The surface that the binder covered on its target, an indolepyruvate oxidoreductase from Thermodesulfobacteriota, was built mainly from helices and the loops beside them. Leucine, alanine and proline side chains formed a nonpolar patch, with a glutamate at its edge and several arginines around it. Every structure and effect described here was computed, and none rests on a binding measurement.

The target sequence: MTLDLVAAGVGGQGVVTLGRILAAAALREGYDARMLGQSGLSQVGAPVMVHVRIGTPAGPSPKIPRGRAHVVIGLERLEALSLAPYLGPGGIALLSEEEVRPYEARFRRDRYPDRAAVEAAFGDARVLWVPALELALRHGSPAYVAPVMLGALAAVSRVVDRDQLVLALRDERPAEADAEVEAFFAGYEFVAGTGD

The starting binder, 82 residues long: GFNFGFGFDDDDDDDDDDDDEDSRNARRVFRELVEFVEELEERGDISDDELFDLALDKAKELLAAVGLNVFLAIYFVFKALA

Computed backbone of the complex, before any changes:
């Protein structure tokens, strides 16, 4: 099985960490995994995008061609629009409801895109909205948005095993592992529950 | 620069063969939109609401002209006004 995934948001939201945990989980299962994106600290508020390619072997280049992504994960609504060109037929967009506006001193709040505007850019693709900030705060920190969205991923994709995602998550930040795993399962259960 | 969302690290000019047409068109659309916005701002007589509306209409026009998804216009406007 293969998974081509693009994630986007702004610095400070854990976009790079999300990609790292996913790649680590895939490697633990014996997949080949390739990641392209920022591997260090990002400036808060600056755009961030990562590509993760998983398979036996993973796709031939670290960058995912347009129209080839199976899943896209948006941690910030405006930046999520940049994911639309990557999503392939039958693909799924997992989008956080969070409204973090880059450079918003010049923009009016009434101009920020609503869900319908974002969905229009994705056409007929399946878009799933996750209240990731609300769930993260329920479990102790806005820093848990990325764990929530990894949980959402585990609910819609069987390529990387859920238990391996949990193990990789624990390894990334051991001191906060219990709370981050609870946030992960909150995202998982939210998406699994909305399948009704 | 404007290279997130349609490309990755496009500052390297020796790999132009790997750029697709849509990525090149998106960068051209953004450049033309920024020039349009800068010209309007130089007039000094346009409200922020009026600037946004004109930039949005221009972005839709530029995107449509190259066959790109016009629903991305609002993304381009927010980036051009930033």
């Amino acid at each position: 099985m293969t998974l081509d995934l693009v994630a986007a948001g702004v610095g400070g939201q854990g976009v790079v960490t999300l990609g790292r945990i996913l790649a680590a989980a895939a490697l633990r299962e014996g997949y080949d995994a390739r990641m392209l994106g920022q591997s260090g600290l990002s400036q808060v508020g600056a755009p961030v995008m990562v590509h993760v390619r998983i398979g036996t072997p993973a796709g031939p280049s670290p960058k995912i061609p347009r129209g080839r992504a199976h899943v896209v994960i948006g941690l910030e609504r405006l930046e999520a629009l940049s994911l639309a060109p990557y999503l392939g037929p039958g693909g799924i967009a997992l989008l956080s409801e969070e409204e973090v506006r880059p450079y918003e001193a010049r923009f009016r709040r009434d101009r920020y895109p609503d869900r319908a505007a974002v969905e229009a850019a994705f056409g007929d693709a399946r878009v799933l909205w996750v209240p990731a900030l609300e769930l993260a705060l329920r479990h102790g920190s806005p820093a848990y948005v990325a764990p929530v969205m990894l949980g959402a991923l585990a609910a819609v994709s069987r390529v990387v095993d859920r238990d391996q995602l949990v193990l990789a998550l624990r390894d990334e930040r051991p001191a906060e592992a219990d709370a981050e795993v609870e946030a992960f399962f909150a995202g998982y259960e939210f998406v699994a529950g909305t399948g009704d | 620069g404007f290279n997130f969302g349609f490309g990755f690290d496009d500052d390297d000019d020796d790999d132009d063969d790997d750029d697709d047409e849509d990525s090149r068109n998106a960068r051209r659309v953004f450049r033309e939109l920024v020039e349009f916005v800068e010209e309007l701002e130089e007039r000094g007589d346009i409200s922020d609401d009026e600037l946004f509306d004109l930039a949005l209409d221009k972005a839709k026009e530029l995107l449509a002209a190259v066959g790109l998804n016009v629903f991305l216009a609002i993304y381009f406007v927010f980036k051009a006004l930033a």

The binder had a long N-terminal loop followed by three helices. Helix 3 lay across the target's L78, L81 and P113, while acidic residues on helices 1 and 2 paired with the target's R66, R106, R108 and R111. A script chose the mutations, all of them in the binder, and each step was compared with the best design so far, called the current lead.

## Step 1: F52W, Y75Q and L81F

Together, F52W, Y75Q and L81F brought a large predicted loss. In the starting binder, F52 had rested against the target's R111 and L81 against its F107, while Y75 had covered the target's L78, E79, L81 and S82 and hydrogen-bonded to E79. The variant had no reliable pose. Glutamine lacks tyrosine's broad ring, but the blame could not be assigned to any one mutation.

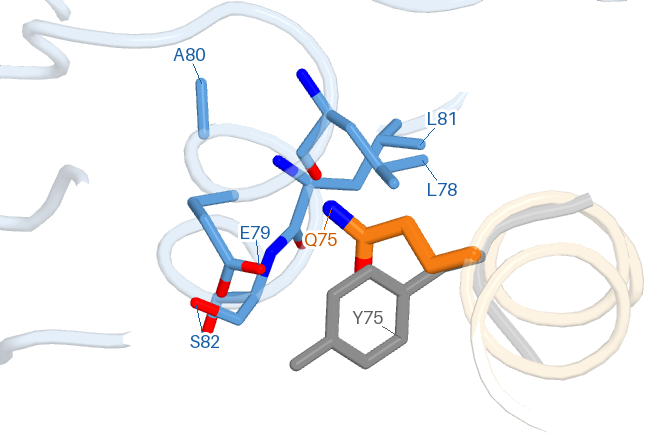
Y75Q laid onto the earlier pose near target L78, E79, L81 and S82, with the old side chain gray, the new one orange and target residues blue. The close-ups each come from a single predicted structure, whose polar contacts are dashed; the text counts only contacts that most of the models share.

## Step 2: F78H

A large predicted loss followed F78H. The phenylalanine, on helix 3, had nestled among the target's L78, R111 and Y112, and with histidine the binder could not be placed with confidence. The smaller, more polar ring was probably a poor match for this largely nonpolar site.

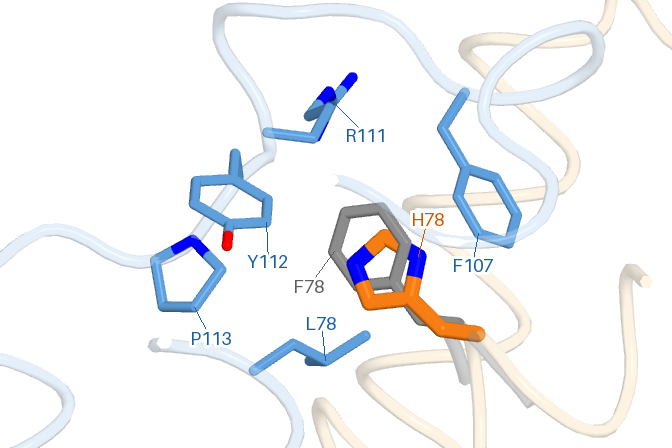
F78H overlaid on the earlier pose, among target L78, R111 and Y112.

## Step 3: E41A

E41A produced a large predicted loss. The glutamate, on helix 1, had formed a salt bridge with the target's R106, which alanine has neither the charge nor the reach to make. No dependable complex emerged, suggesting that this pairing helped to position the binder.

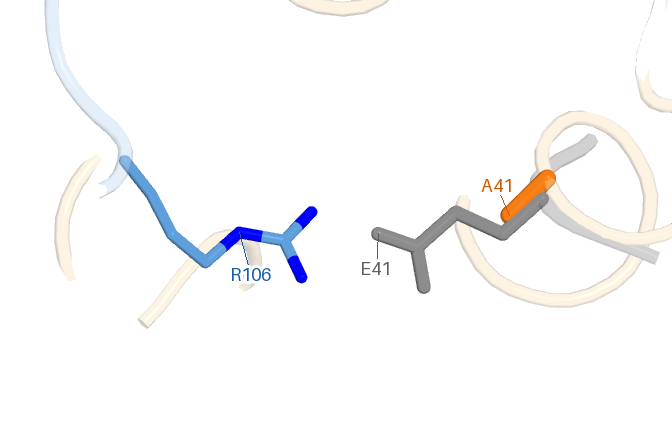
E41A superimposed on the earlier pose, beside target R106.

## Step 4: L72F

The result of L72F was a large predicted loss. Leucine at this helix 3 position had touched the target's L81, and phenylalanine kept that contact while also reaching A84 and A121. However, the binder shifted, and its N69 lost a hydrogen bond to the backbone of the target's A121. The ring seemed to have won its extra contacts by displacing the surrounding interface.

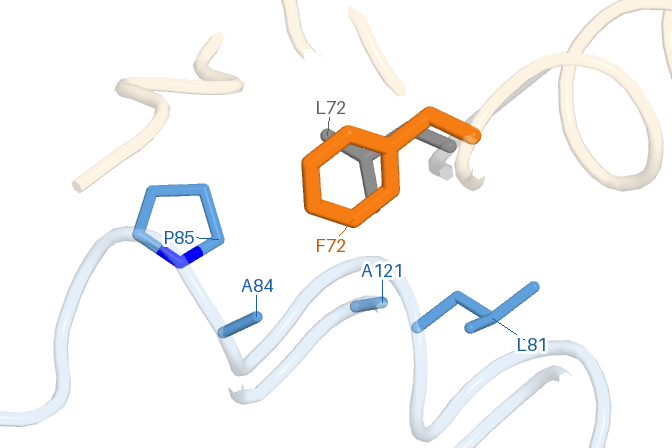
L72F with target L81, A84, P85 and A121.

## Step 5: F78I

F78I led to a large predicted loss. The model no longer settled on a pose, so nothing could be seen to replace the phenylalanine's contacts with the target's L78, R111 and Y112. Since isoleucine is also hydrophobic, the site apparently needed the reach and flat face of a sizeable ring as well.

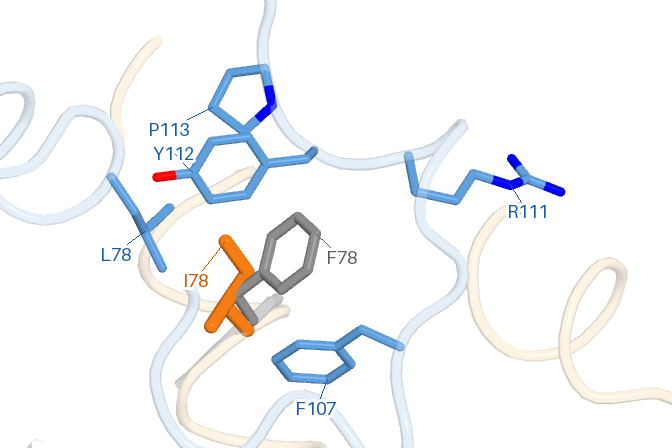
F78I set onto the earlier pose, near target L78, R111 and Y112.

## Step 6: D22E

With D22E, the prediction was essentially unchanged. Aspartate on helix 1 had lain against the target's R66 and formed a salt bridge with it, and glutamate did both in a shifted pose. The extra methylene offered no evident advantage, so the current lead stayed.

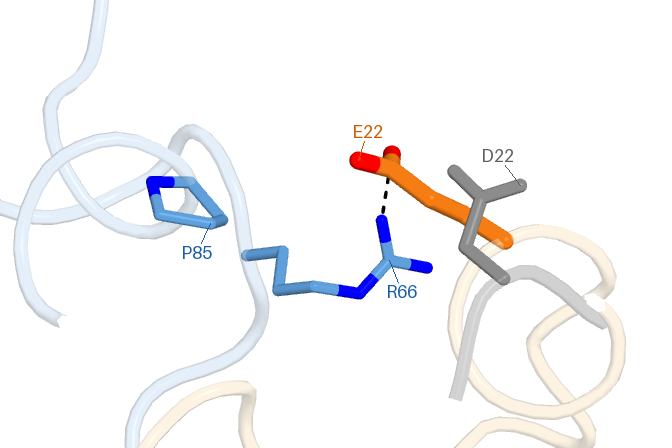
D22E beside target R66 and P85.

## Step 7: L81E

For L81E, the outcome was a large predicted loss. The binder's L81, at the end of helix 3, had leaned on the target's F107 while its backbone hydrogen-bonded to R106. A nearby arginine might seem to invite glutamate, but the variant found no convincing pose. Nonpolar contact with F107 probably mattered more than another charge.

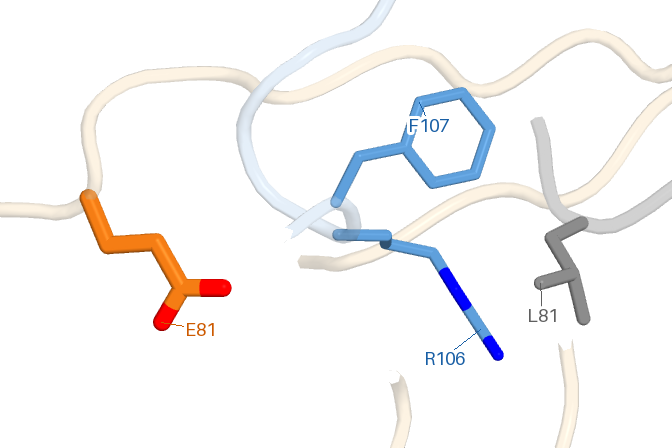
L81E overlaid on the earlier pose, next to target R106 and F107.

## Step 8: F6L, L72P and A82I

Combining F6L, L72P and A82I gave a large predicted loss. The binder's F6 had touched the target's P85, its L72 had touched the target's L81, and its A82 had lacked a steady partner. The variant's placement was uncertain. Proline could have distorted helix 3, although its effect was not separated from the others.

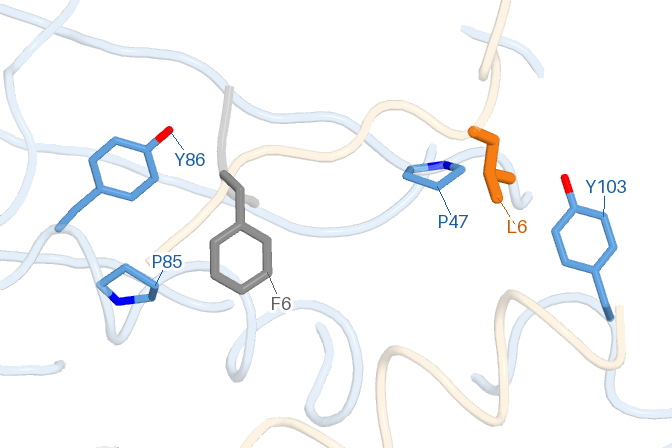
F6L laid onto the earlier pose, with target P47, P85, Y86 and Y103.

## Step 9: F4P, F6I and D53L

A large predicted loss came with F4P, F6I and D53L. In the binder's loop, F4 had made no lasting contact and F6 had met the target's P85. On helix 2, D53 had formed a salt bridge with the target's R111, which leucine cannot do. Either the missing charge or the altered loop might explain why no trustworthy pose remained.

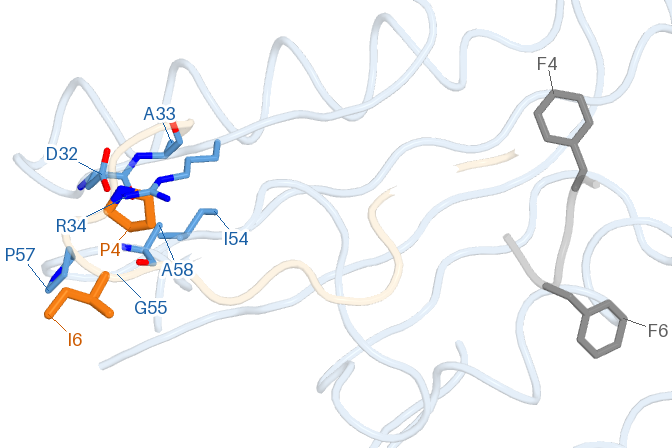
F6I and F4P superimposed on the earlier pose, with target residues including D32, R34, I54 and P57.

## Step 10: F52E

F52E resulted in a large predicted loss. The phenylalanine on helix 2 had lain against the target's R111, and the glutamate variant could not be docked reliably. That arginine already paired with the binder's D49 and D53, so a ring against its side chain was plausibly worth more than another acid crowded beside them.

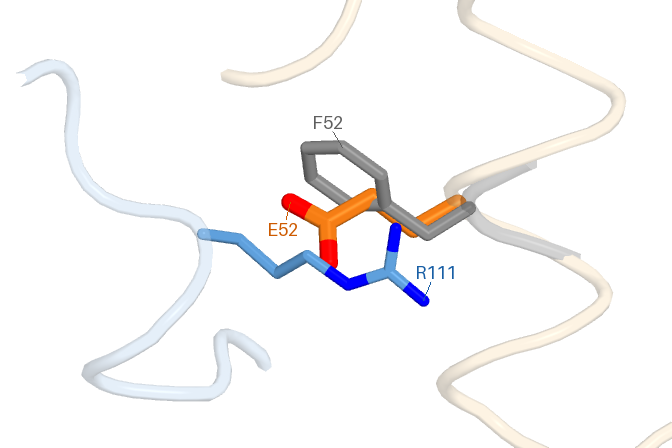
F52E set onto the earlier pose, beside target R111.

## Step 11: F8Y, E41K and D49T

The trio F8Y, E41K and D49T caused a large predicted loss. The binder's F8 had touched the target's G37, E41 had paired with its R106, and D49 with its R108 and R111. The variant had no well-defined pose. Lysine would repel R106 and threonine could not form salt bridges, which made a likely explanation, though none of these mutations was tested alone.

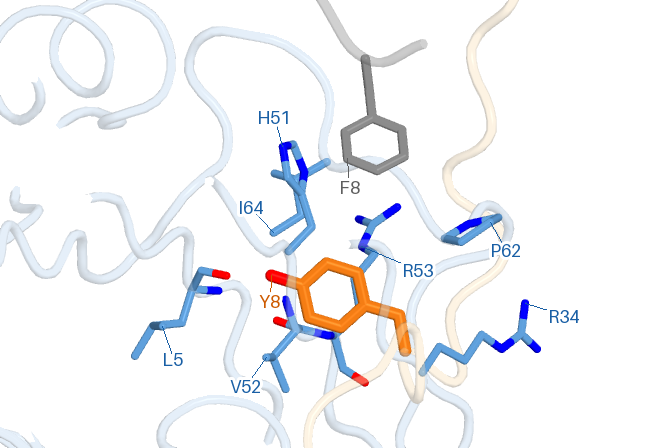
F8Y overlaid on the earlier pose, with target residues including R34, H51, R53 and P62.

## Step 12: D57A

The single mutation D57A gave a large predicted loss. This helix 2 aspartate had held no steady contact with the target, yet the alanine variant lacked a credible pose. The contacts did not explain the result.

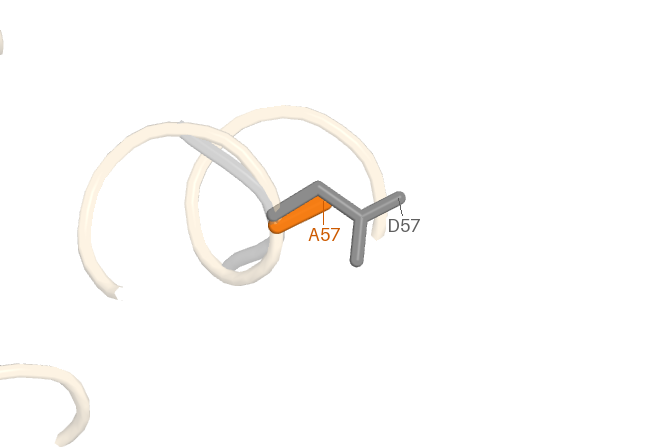
D57A laid onto the earlier pose, with no target residue near enough to be drawn.

## Step 13: F52Y

F52Y was a predicted tie with the current lead. Tyrosine preserved the contact with the target's R111 and also reached F107 as the pose shifted. Set beside the glutamate of step 10, this suggested that the ring was the useful feature and the hydroxyl merely tolerated. The mutation was not kept.

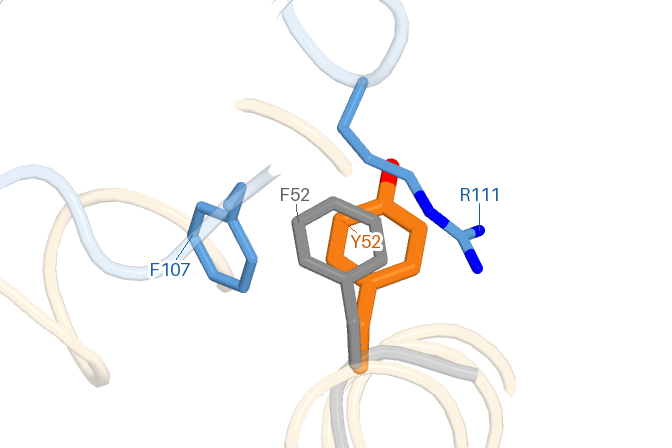
F52Y with target F107 and R111.

## Step 14: D22W, D53A and Y75V

Making D22W, D53A and Y75V at once yielded a large predicted loss. The binder's D22 and D53 had formed salt bridges with the target's R66 and R111, respectively, and Y75 had spanned the nonpolar patch and hydrogen-bonded to the target's E79. No clear binding mode survived. Valine could supply neither tyrosine's coverage nor its hydroxyl, but the individual costs remained unknown.

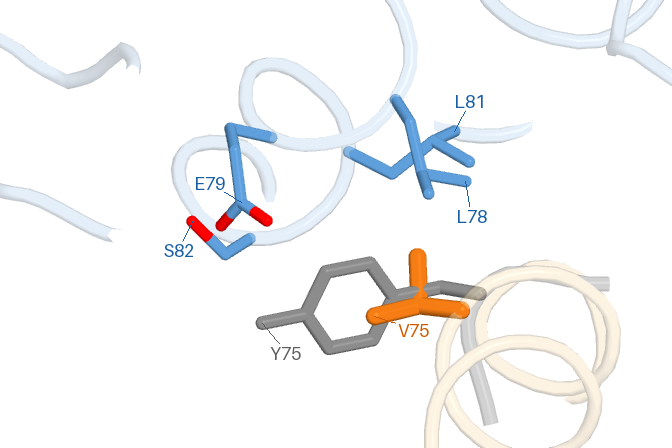
Y75V superimposed on the earlier pose, near target L78, E79, L81 and S82.

## Step 15: F78Y

From F78Y came a large predicted loss. Tyrosine retained the ring that had fitted among the target's L78, R111 and Y112, but the complex could no longer be modelled with confidence. The added hydroxyl may have lacked room or a hydrogen-bonding partner at the tip of the ring.

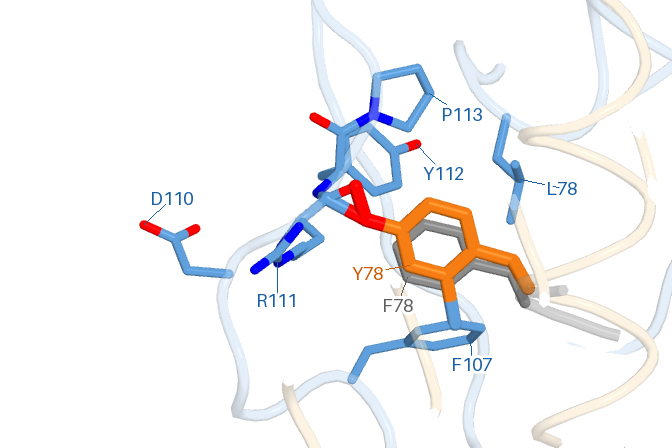
F78Y set onto the earlier pose, among target L78, D110, R111 and Y112.

## Step 16: L81F

On its own, L81F delivered a predicted gain and became the current lead. Leucine had touched the target's F107 and made a backbone hydrogen bond to R106. In the shifted pose that bond was no longer seen, and phenylalanine lay against both residues. A broad ring probably suited this pairing of an aromatic group and an arginine. The loss in step 1 therefore seemed to stem from the accompanying mutations or from their combination with this one.

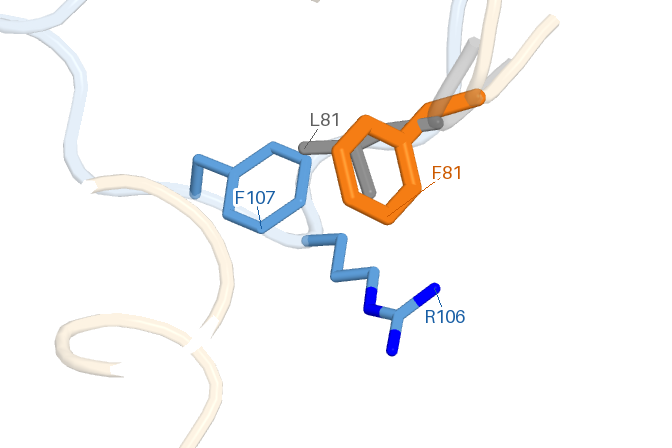
L81F against target R106 and F107.

## Step 17: F8L, D16E and D22W

Added to the L81F design, F8L, D16E and D22W made a predicted gain, and all were carried forward. In that design, F8 had no steady partner and D22 only grazed the target's R66. Afterwards, the binder's W22 rested on the target's R66 and P85, L8 brushed K63 and R66, and position 16 still had no lasting contact. Tryptophan's wide face suits both arginine and proline, making it a plausible contributor, but the credit belonged to the set.

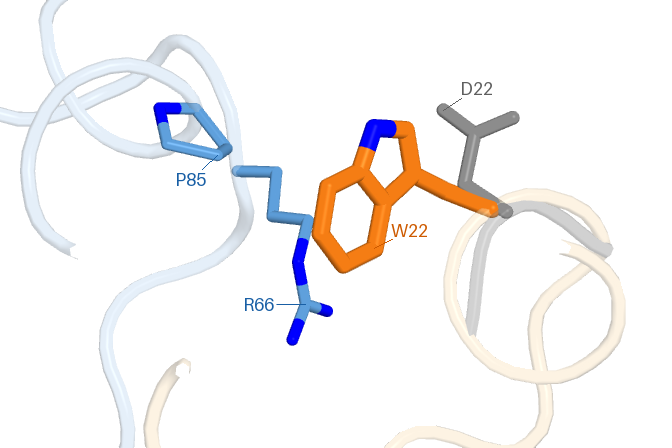
D22W beside target R66 and P85.

## Step 18: F78W

F78W left the prediction about level with the current lead. Tryptophan retained the contacts with the target's L78, R111 and Y112, reached F107 and hydrogen-bonded to the backbone of R111. The site evidently could take a larger ring, perhaps because its polar NH found a partner. The added contacts brought no clear benefit, and F78 was retained.

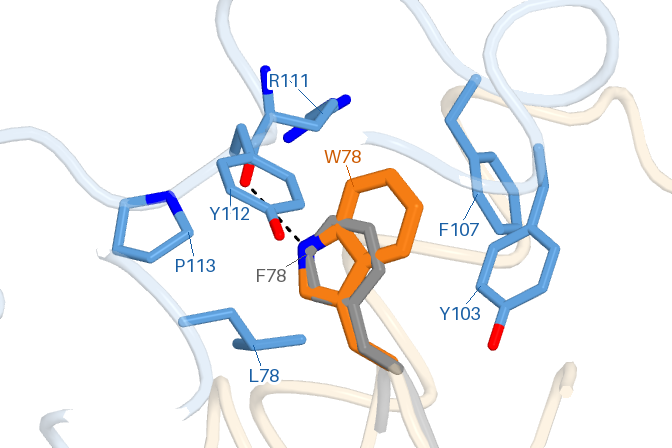
F78W among target L78, F107, R111 and Y112.

## What the predictions favored

The best design overall came from step 17 and carried F8L, D16E, D22W and L81F. It showed a large predicted gain over the start, with a confidently modelled interface.

The final sequence: GFNFGFGLDDDDDDDEDDDDEWSRNARRVFRELVEFVEELEERGDISDDELFDLALDKAKELLAAVGLNVFLAIYFVFKAFA

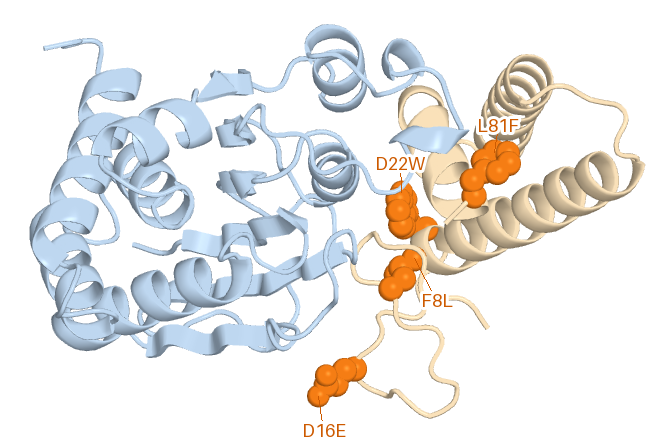
The whole final complex, with the target pale blue, the binder pale orange and the side chains that differ from the start as orange spheres.

The predictions favored a nonpolar, ring-rich face on helix 3. Binder position 78 accepted phenylalanine or, in the final background, tryptophan against the target's L78, R111 and Y112, while histidine, isoleucine and tyrosine fared badly in the starting one. Position 81 did best with phenylalanine against the target's R106 and F107, and poorly with glutamate. At position 72, leucine was preferred to the bulkier phenylalanine. The binder's Y75 covered the central patch and, with K79, engaged the target's E79, though its replacements were tested only in combinations. The binder's F71 and I74 also contacted the target but were never varied.

Around this core, the target's arginines were best met with both acids and rings. The binder's E41 appeared important opposite R106, which its D48 also engaged in the final model. Its D49 and D53 paired with the target's R111, and D49 with R108 too, although neither was tested alone. Position 52 favored phenylalanine or tyrosine over another acid. Near the target's R66 and P85, the favored combination included the binder's W22, with its D20 supplying the salt bridge to R66.

Overall, the predictions argued against removing the acids that faced arginines, replacing nonpolar contacts with charges, or adding bulk that displaced neighbouring interactions. They also favored keeping the binder's D57, for reasons its contacts did not reveal.